User: A proline at the start of a helix sits in the middle of this site on a VapC45 PIN-like domain-containing protein from Cyanophyceae. We are looking at a 63-residue minibinder against it.

The target sequence is: MSQEETTVFFLDENLLGKQIAESLKASGVRVEMLSDHFPKQTPDVEWLAEVGRRGWLVLSRDTSVGINIPEAIQVAQGNVKMFALVMGNAPRAELMRDIVNAIPKMERFAQSHPAPFIAKVYPLGKVKKWQDRNKLMKTLRQFAP

The starting binder is: SKKEEIKKKKRLFFEVINKVNKARRIIRNPKMSKSKKKKARKQYKKYYREFKKLAKEIKKLKQ

Computed backbone of the complex, before any changes:
Amino acid sequence: MSQEETTVFFLDENLLGKQIAESLKASGVRVEMLSDHFPKQTPDVEWLAEVGRRGWLVLSRDTSVGINIPEAIQVAQGNVKMFALVMGNAPRAELMRDIVNAIPKMERFAQSHPAPFIAKVYPLGKVKKWQDRNKLMKTLRQFAP
Amino acid sequence: SKKEEIKKKKRLFFEVINKVNKARRIIRNPKMSKSKKKKARKQYKKYYREFKKLAKEIKKLKQ
Repeated sequence: MSQEETTVFFLDENLLGKQIAESLKASGVRVEMLSDHFPKQTPDVEWLAEVGRRGWLVLSRDTSVGINIPEAIQVAQGNVKMFALVMGNAPRAELMRDIVNAIPKMERFAQSHPAPFIAKVYPLGKVKKWQDRNKLMKTLRQFAP
Repeated sequence: SKKEEIKKKKRLFFEVINKVNKARRIIRNPKMSKSKKKKARKQYKKYYREFKKLAKEIKKLKQ
């Protein structure tokens, strides 16, 4: 099947860095940036829902998403597959290298785990489950209509 | 009724979540001014407190 060739990573270039996004694109990774798809004032709940519907994988520099319940709820509402980069303070070259190394692992993780989820990406490109579908949907069901 | 009260509180809950997350996005944006970030931190603290209060109220009503 050729679905792996259509994997799209989505990121907010204001948080992750435009230079990282452009470098990933130059290395052959299909990357889409927030400002190219959504107006400046688009609420997070709206663009997360659209990204989740498109099946795009979200790269986030914010490792606190799984701890910040309001953000985790919006990930769950959007049915989003999110990868949180633990090495957020690393120099750009090191961060880029770790992301590139993680690409095939993130793709395999996304293929084997149903949305929504939040997974962590560690140095050397290791990918670990953090908030899986069961946990996120339990949180959402507690509060959803 | 109790079901209508839960539905109303859930609507308010998600409105507050949107405000918390909007404020946090401003705080975390390096392009935002210190003045805007300071205002957003006050809003974040206020709405996070409201979020926790509503979460407890909804949980209690569903017991």

How does the binder sit?

Advisor: Its two helices lie across the target's Pro70 and reach the C-terminal Phe143. All structures and effects here are computational predictions, judged at the binding interface rather than measured.

User: The first step combines p.Phe14Glu and p.Arg24Ile in the first helix with p.Phe51Met and p.Ala55Ser in the second. How does predicted binding change?

Advisor: It erodes sharply, and no reliable complex emerges. Phe14, Phe51 and Ala55 cover nonpolar target residues, including Ile73, Pro70 and Phe143, while Arg24 pairs with the target's Asp62 and Glu71. Adding charge and polarity against the nonpolar surface may be costly, but no substitution is isolated. The starting design remains the current lead.

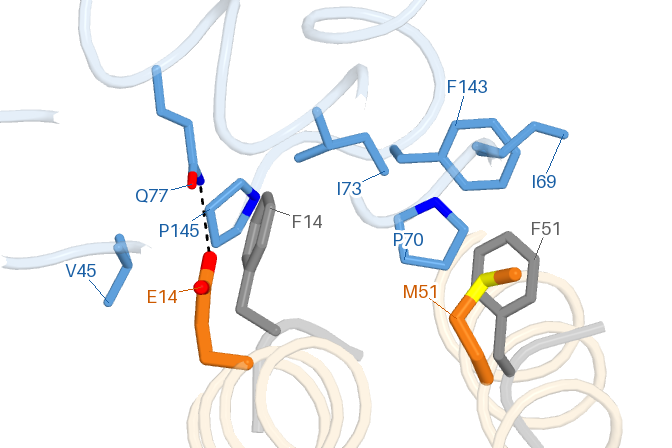
p.Phe14Glu and p.Phe51Met near target Pro70, Ile73 and Phe143, with old side chains gray, new ones orange and target residues blue. Only one of the repeated predictions is pictured each time, with dashes for its possible hydrogen bonds; the text counts only contacts that most of the models share.

User: With p.Arg24Gly alone, is the modelled binder stronger or weaker?

Advisor: Stronger, and it becomes the current lead. Glycine gives up the salt bridges to the target's Asp62 and Glu71 and a hydrogen bond to Ser64. However, binder Asn21 gains a bond to the Glu71 backbone, and Ile27 reaches target Val65. Removing arginine may let the helix settle better.

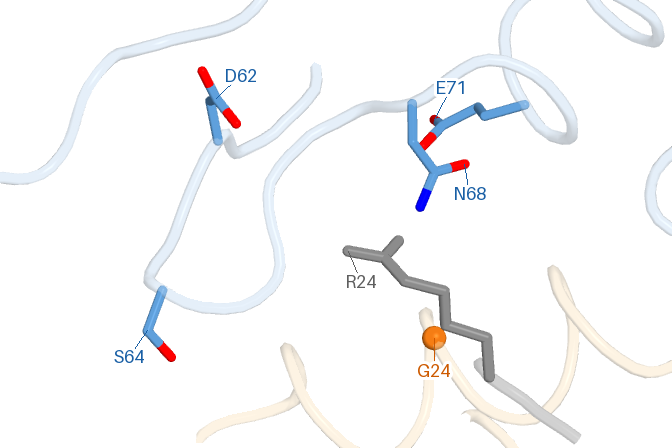
p.Arg24Gly beside target Asp62, Ser64 and Glu71.

User: How do p.Lys10Phe and p.Asn21Met, both in the first helix, change predicted affinity?

Advisor: They probably raise it, and both carry forward. Phe10 loses lysine's hydrogen bond to the target's Ala144 backbone but lies along Phe143, Ala144 and Pro145. Met21 gives up asparagine's hydrogen bonds, still covers target Pro70, Glu71 and Gln74, and adds Asp44. Burying more nonpolar surface plausibly explains the pair's gain.

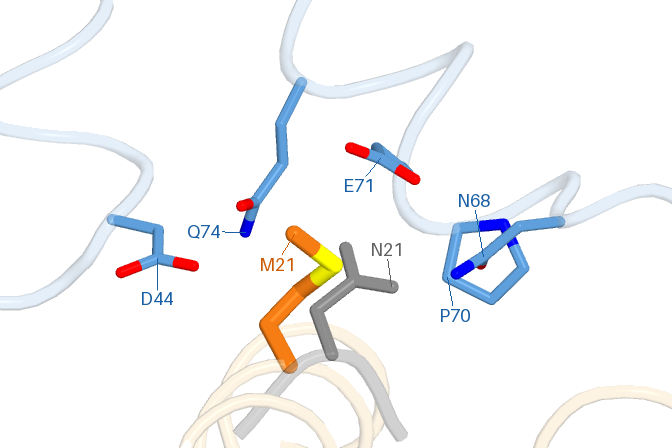
p.Asn21Met among target Asp44, Pro70, Glu71 and Gln74.

User: Is modelled binding preserved with p.Phe10Trp, p.Arg25Lys, p.Phe51Arg and, in the connecting loop, p.Lys31Arg?

Advisor: No, it is greatly reduced, with no dependable placement. In the current lead, Phe10 meets the target's tail, Arg25 pairs with its Asp44, and Lys31 grazes its Asn14. Phe51 covers target Ile69, Pro70 and Ile73, an awkward place for a charge, though any of the substitutions could contribute.

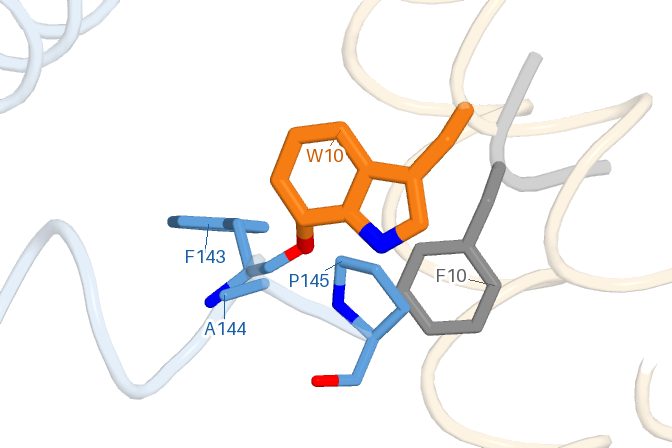
p.Phe10Trp beside target Phe143, Ala144 and Pro145.

User: What do p.Asn18Ser in the first helix and p.Tyr48Arg in the second do to predicted binding?

Advisor: They erode it badly. Serine loses Asn18's hydrogen bond to target Gln74, and arginine only brushes the Pro70 that Tyr48 rests against. Binder Met21 also leaves Pro70, so the center of the interface appears to loosen.

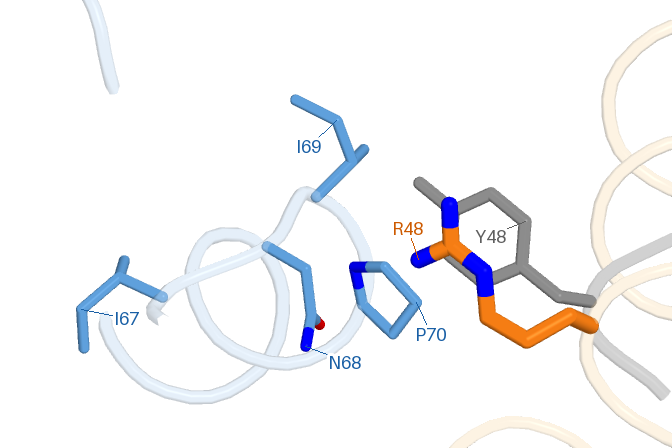
p.Tyr48Arg near target Asn68 and Pro70.

User: Would p.Met21Asn, p.Arg28Asp, p.Lys31Ser and p.Lys34Glu, spanning both helices and the loop, give a stronger or weaker predicted binder?

Advisor: Weaker. Asn21 regains its hydrogen bonds but loses target Asp44. Arg28 reaches the target's Leu15 and bonds to Ser60, Thr63 and the Arg61 backbone, whereas the shorter aspartate only touches Thr63 and bonds to Ser64. Positions 31 and 34 make little or no contact, so the loss more likely comes from 21 or 28.

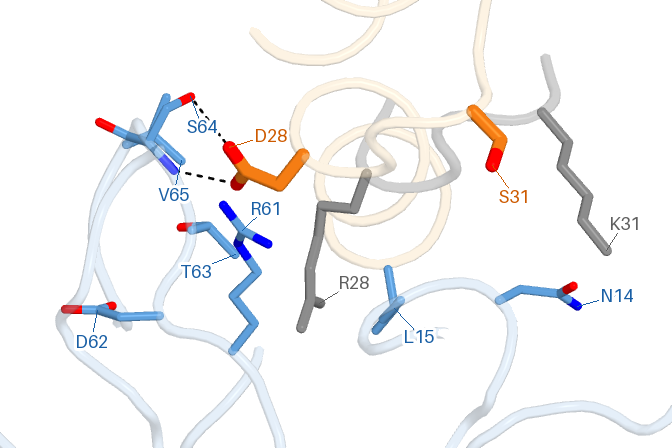
p.Arg28Asp and p.Lys31Ser near target Asn14, Thr63 and Ser64.

User: How is affinity expected to respond to p.Phe14Tyr and p.Ile17Ala, with p.Lys59Gln and p.Lys62Glu near the binder's C-terminus?

Advisor: It probably falls steeply, and no credible complex forms. In the current lead, Phe14 makes only light contact, Ile17 spans target Pro70, Ile73 and Gln74, Lys59 leans on Phe143, and Lys62 bonds to the tail's backbone. Alanine could leave a central gap, and glutamate could repel the target's terminal carboxylate.

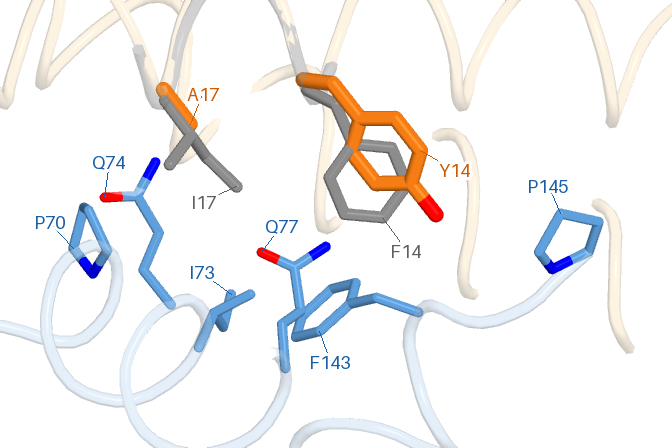
p.Phe14Tyr and p.Ile17Ala, overlaid on the earlier design's pose, near target Pro70, Ile73 and Gln74.

User: Does predicted binding survive p.Val20Ala in the first helix?

Advisor: No, it drops a long way. Valine touches target Pro70, and alanine falls short. Farther off, binder Ile58 loses target Phe143, and Lys62 loses Arg141 and Gln142. This small nonpolar contact therefore seems to help seat the whole binder.

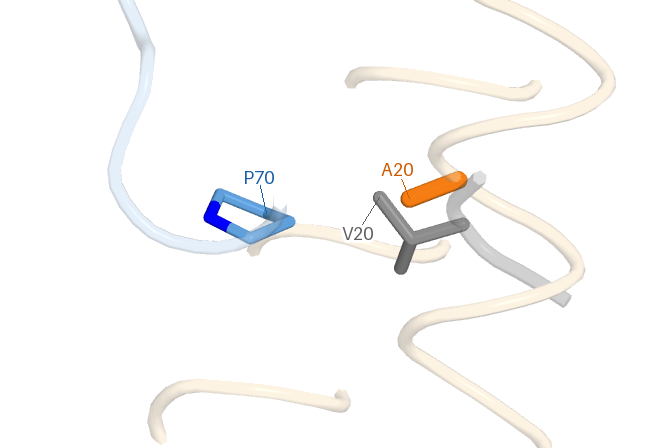
p.Val20Ala beside target Pro70.

User: In brief, how do p.Phe10Asn and p.Arg28Lys change modelled binding?

Advisor: They erode it severely. Asn10 keeps only Pro145 of the target's tail, and binder Ile58 and Lys62 lose contacts there too. Lys28 gains a salt bridge to target Glu71 but drops the hydrogen bonds to Thr63 and Arg61. The new charge pair apparently cannot cover these losses.

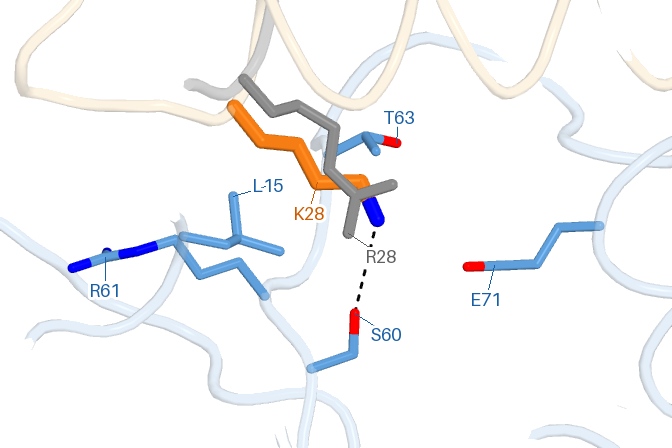
p.Arg28Lys among target Ser60, Arg61, Thr63 and Glu71.

User: Is the prediction stronger or weaker with p.Lys7Glu, p.Phe10Tyr, p.Ala23Tyr and p.Gly24Lys, all in the first helix?

Advisor: Stronger, and all four enter the current lead. Tyr10 loses target Phe143 but hydrogen-bonds to the Ala144 backbone. Lys24, unlike glycine, reaches the target, touching Val65, bonding to the Gly66 backbone and pairing with Glu71. Positions 7 and 23 have no lasting contact before or after. The new polar bonds are plausible contributors, though neither is isolated.

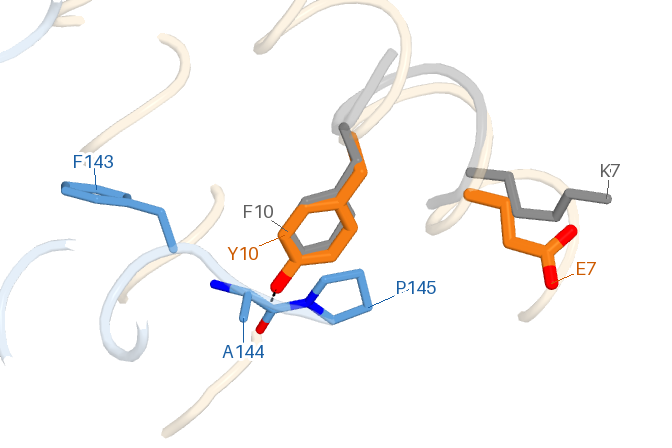
p.Phe10Tyr and p.Lys7Glu near target Phe143, Ala144 and Pro145.

User: What happens to computed affinity with p.Tyr10Phe and p.Asn18His, plus p.Ala55Leu and p.Ile58Tyr in the second helix?

Advisor: It probably falls a great deal. Phe10 trades the bond to target Ala144 for contact with Phe143, and His18 loses the bond to Gln74. Leu55 and Tyr58 still meet Phe143, and Tyr58 adds backbone bonds, but binder Lys59 loses Phe143 and Lys62 loses Gln142. The extra bulk may crowd the tail.

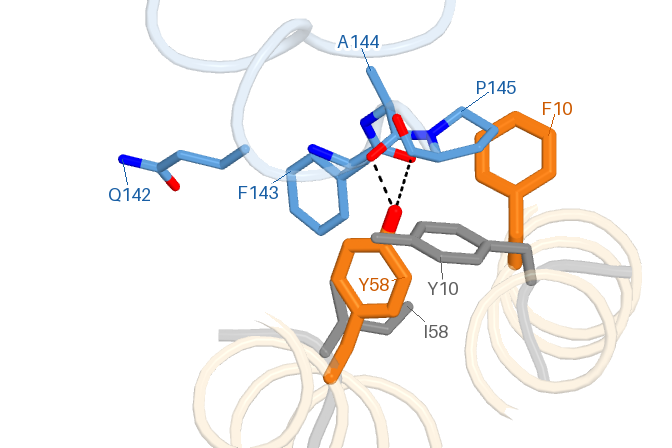
p.Tyr10Phe and p.Ile58Tyr around target Gln142, Phe143 and Ala144.

User: Is predicted binding preserved with p.Phe14Leu?

Advisor: Yes, essentially, and the current lead stays unchanged. Phe14 by now only skims target Ile73, Gln77 and Phe143, and leucine skims Gln77 alone. The ring seems dispensable here.

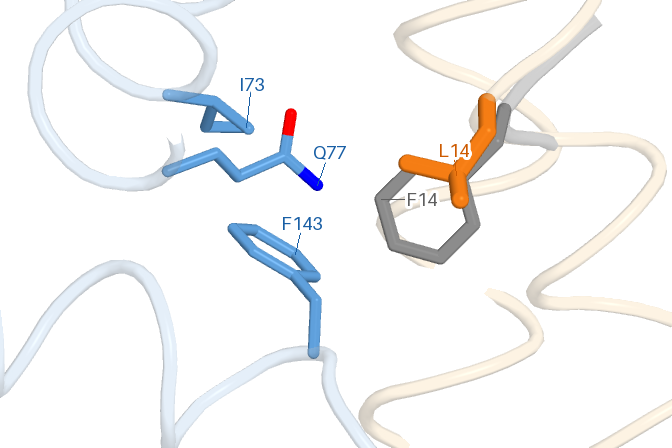
p.Phe14Leu near target Ile73, Gln77 and Phe143.

User: How do p.Asn18Arg and p.Lys24Ile alter modelled binding?

Advisor: They erode it. Arg18 loses the hydrogen bond to target Gln74. Ile24 keeps Val65 but has no amine for the Gly66 backbone or Glu71. Either loss could matter.

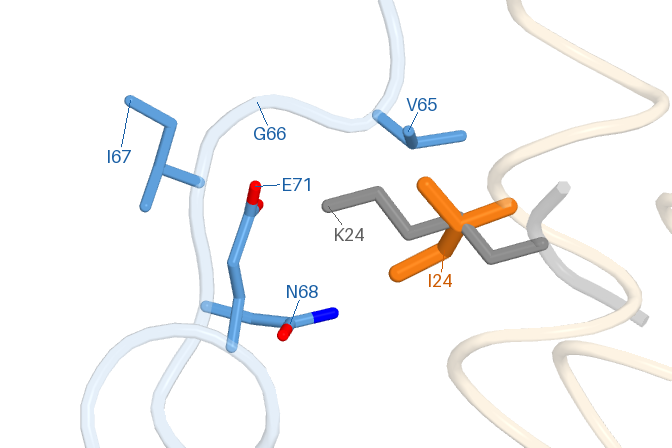
p.Lys24Ile beside target Val65, Gly66 and Glu71.

User: Would p.Ala55Phe alone make a stronger or weaker binder in the prediction?

Advisor: Weaker. Both side chains touch target Phe143, but with the ring present, binder Lys59 loses that contact. Other contacts appear elsewhere, so the explanation is incomplete, though crowding is plausible.

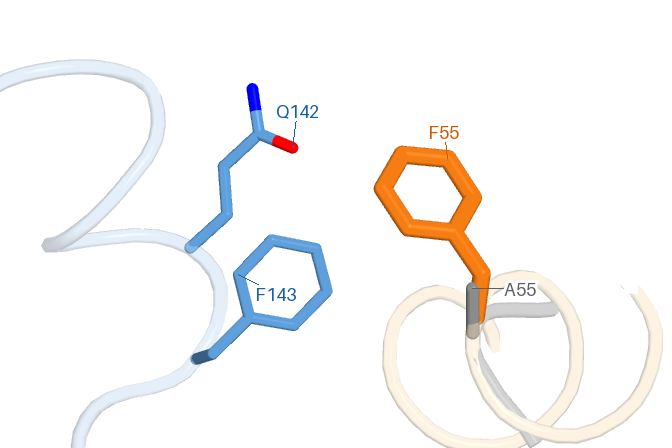
p.Ala55Phe beside target Gln142 and Phe143.

User: How do p.Tyr10Leu, p.Ile17Arg, p.Lys31Arg and p.Phe51Trp change expected affinity?

Advisor: They probably lower it greatly. Leu10 loses the bond to target Ala144. Arg17 bonds to Gln77 but abandons Ile73, and neighboring Asn18 loses its bond to Gln74. Trp51 keeps phenylalanine's partners, and Arg31 gains a bond to target Asn14. A charge at the nonpolar center is one suspect.

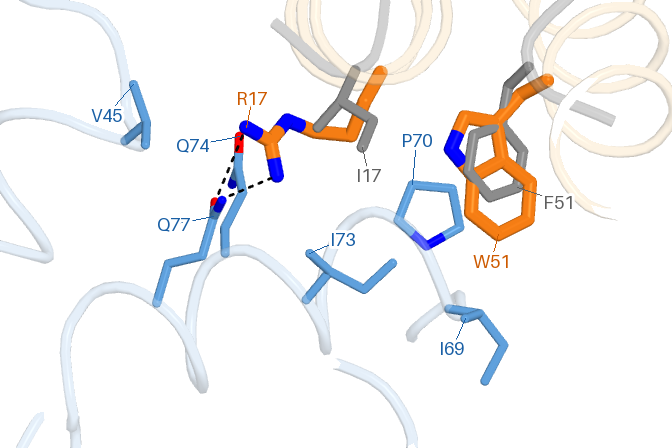
p.Ile17Arg and p.Phe51Trp around target Pro70, Ile73 and Gln77.

User: Does modelled binding hold with p.Tyr44Leu in the second helix?

Advisor: Yes, it is about the same, so the current lead keeps tyrosine. A hydrogen bond to target Asn68 gives way to nonpolar contact with Ile67, apparently an even trade.

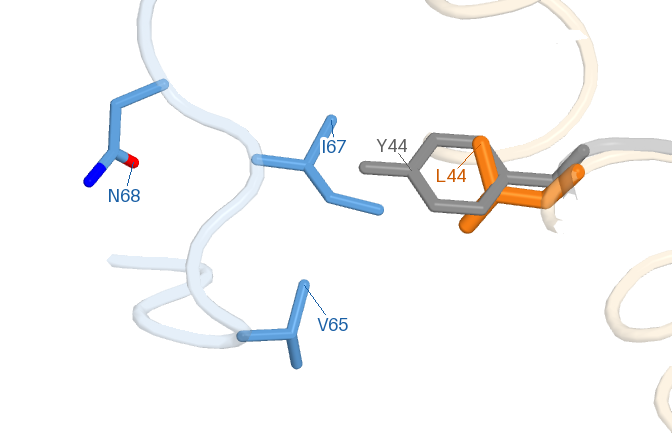
p.Tyr44Leu near target Ile67 and Asn68.

User: What do p.Tyr10Met, p.Ile17Val, p.Tyr48Leu and p.Phe51Lys do to predicted binding?

Advisor: They erode it drastically, leaving no trustworthy complex. In the current lead, Ile17, Tyr48 and Phe51 surround target Pro70, and Tyr10 holds the tail. Trimming that cover while adding a charge probably undermines it.

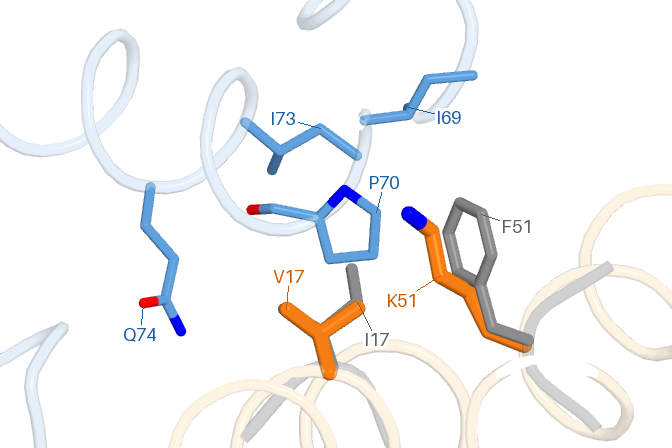
p.Phe51Lys and p.Ile17Val, overlaid on the earlier design's pose, near target Ile69, Pro70 and Ile73.

User: Which design comes out best overall?

Advisor: The one carrying p.Lys7Glu, p.Lys10Tyr, p.Asn21Met, p.Ala23Tyr and p.Arg24Lys. It is predicted to bind far better than the starting design, with a confidently modelled interface.

Its sequence is: SKKEEIEKKYRLFFEVINKVMKYKRIIRNPKMSKSKKKKARKQYKKYYREFKKLAKEIKKLKQ

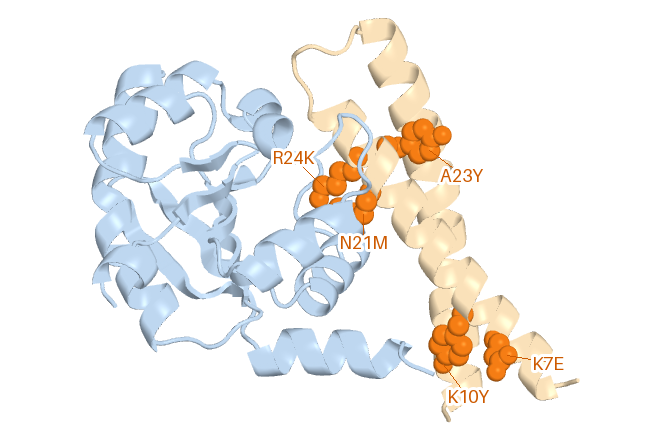
The final complex, with the target pale blue, the binder pale orange and side chains that differ from the start as orange spheres.

User: What does this target want from a binder?

Advisor: The predictions favor a nonpolar cover over the target's Ile69, Pro70 and Ile73, supplied by binder Ile17, Val20, Met21, Tyr48 and Phe51. Val20 has the clearest individual support. At the target's tail, they favor Tyr10 and Lys62 bonding to the Ala144 backbone, with Phe13, a small Ala55, Ile58 and Lys59 around Phe143.

Around the rim, they favor Asn18 for target Gln74 and long, basic side chains: Lys24 for Glu71, Arg25 for Asp44, and Arg28 for Ser60, Arg61 and Glu71. Salt bridges alone are a poor guide, since glycine outperforms the original Arg24. Binder positions 14 and 44 each tolerate leucine.

The predictions argue against shrinking Val20 or putting a bulky ring at 55. They also disfavor charges at 17, 48 or 51 and replacing Asn18, although those changes appear only alongside other substitutions.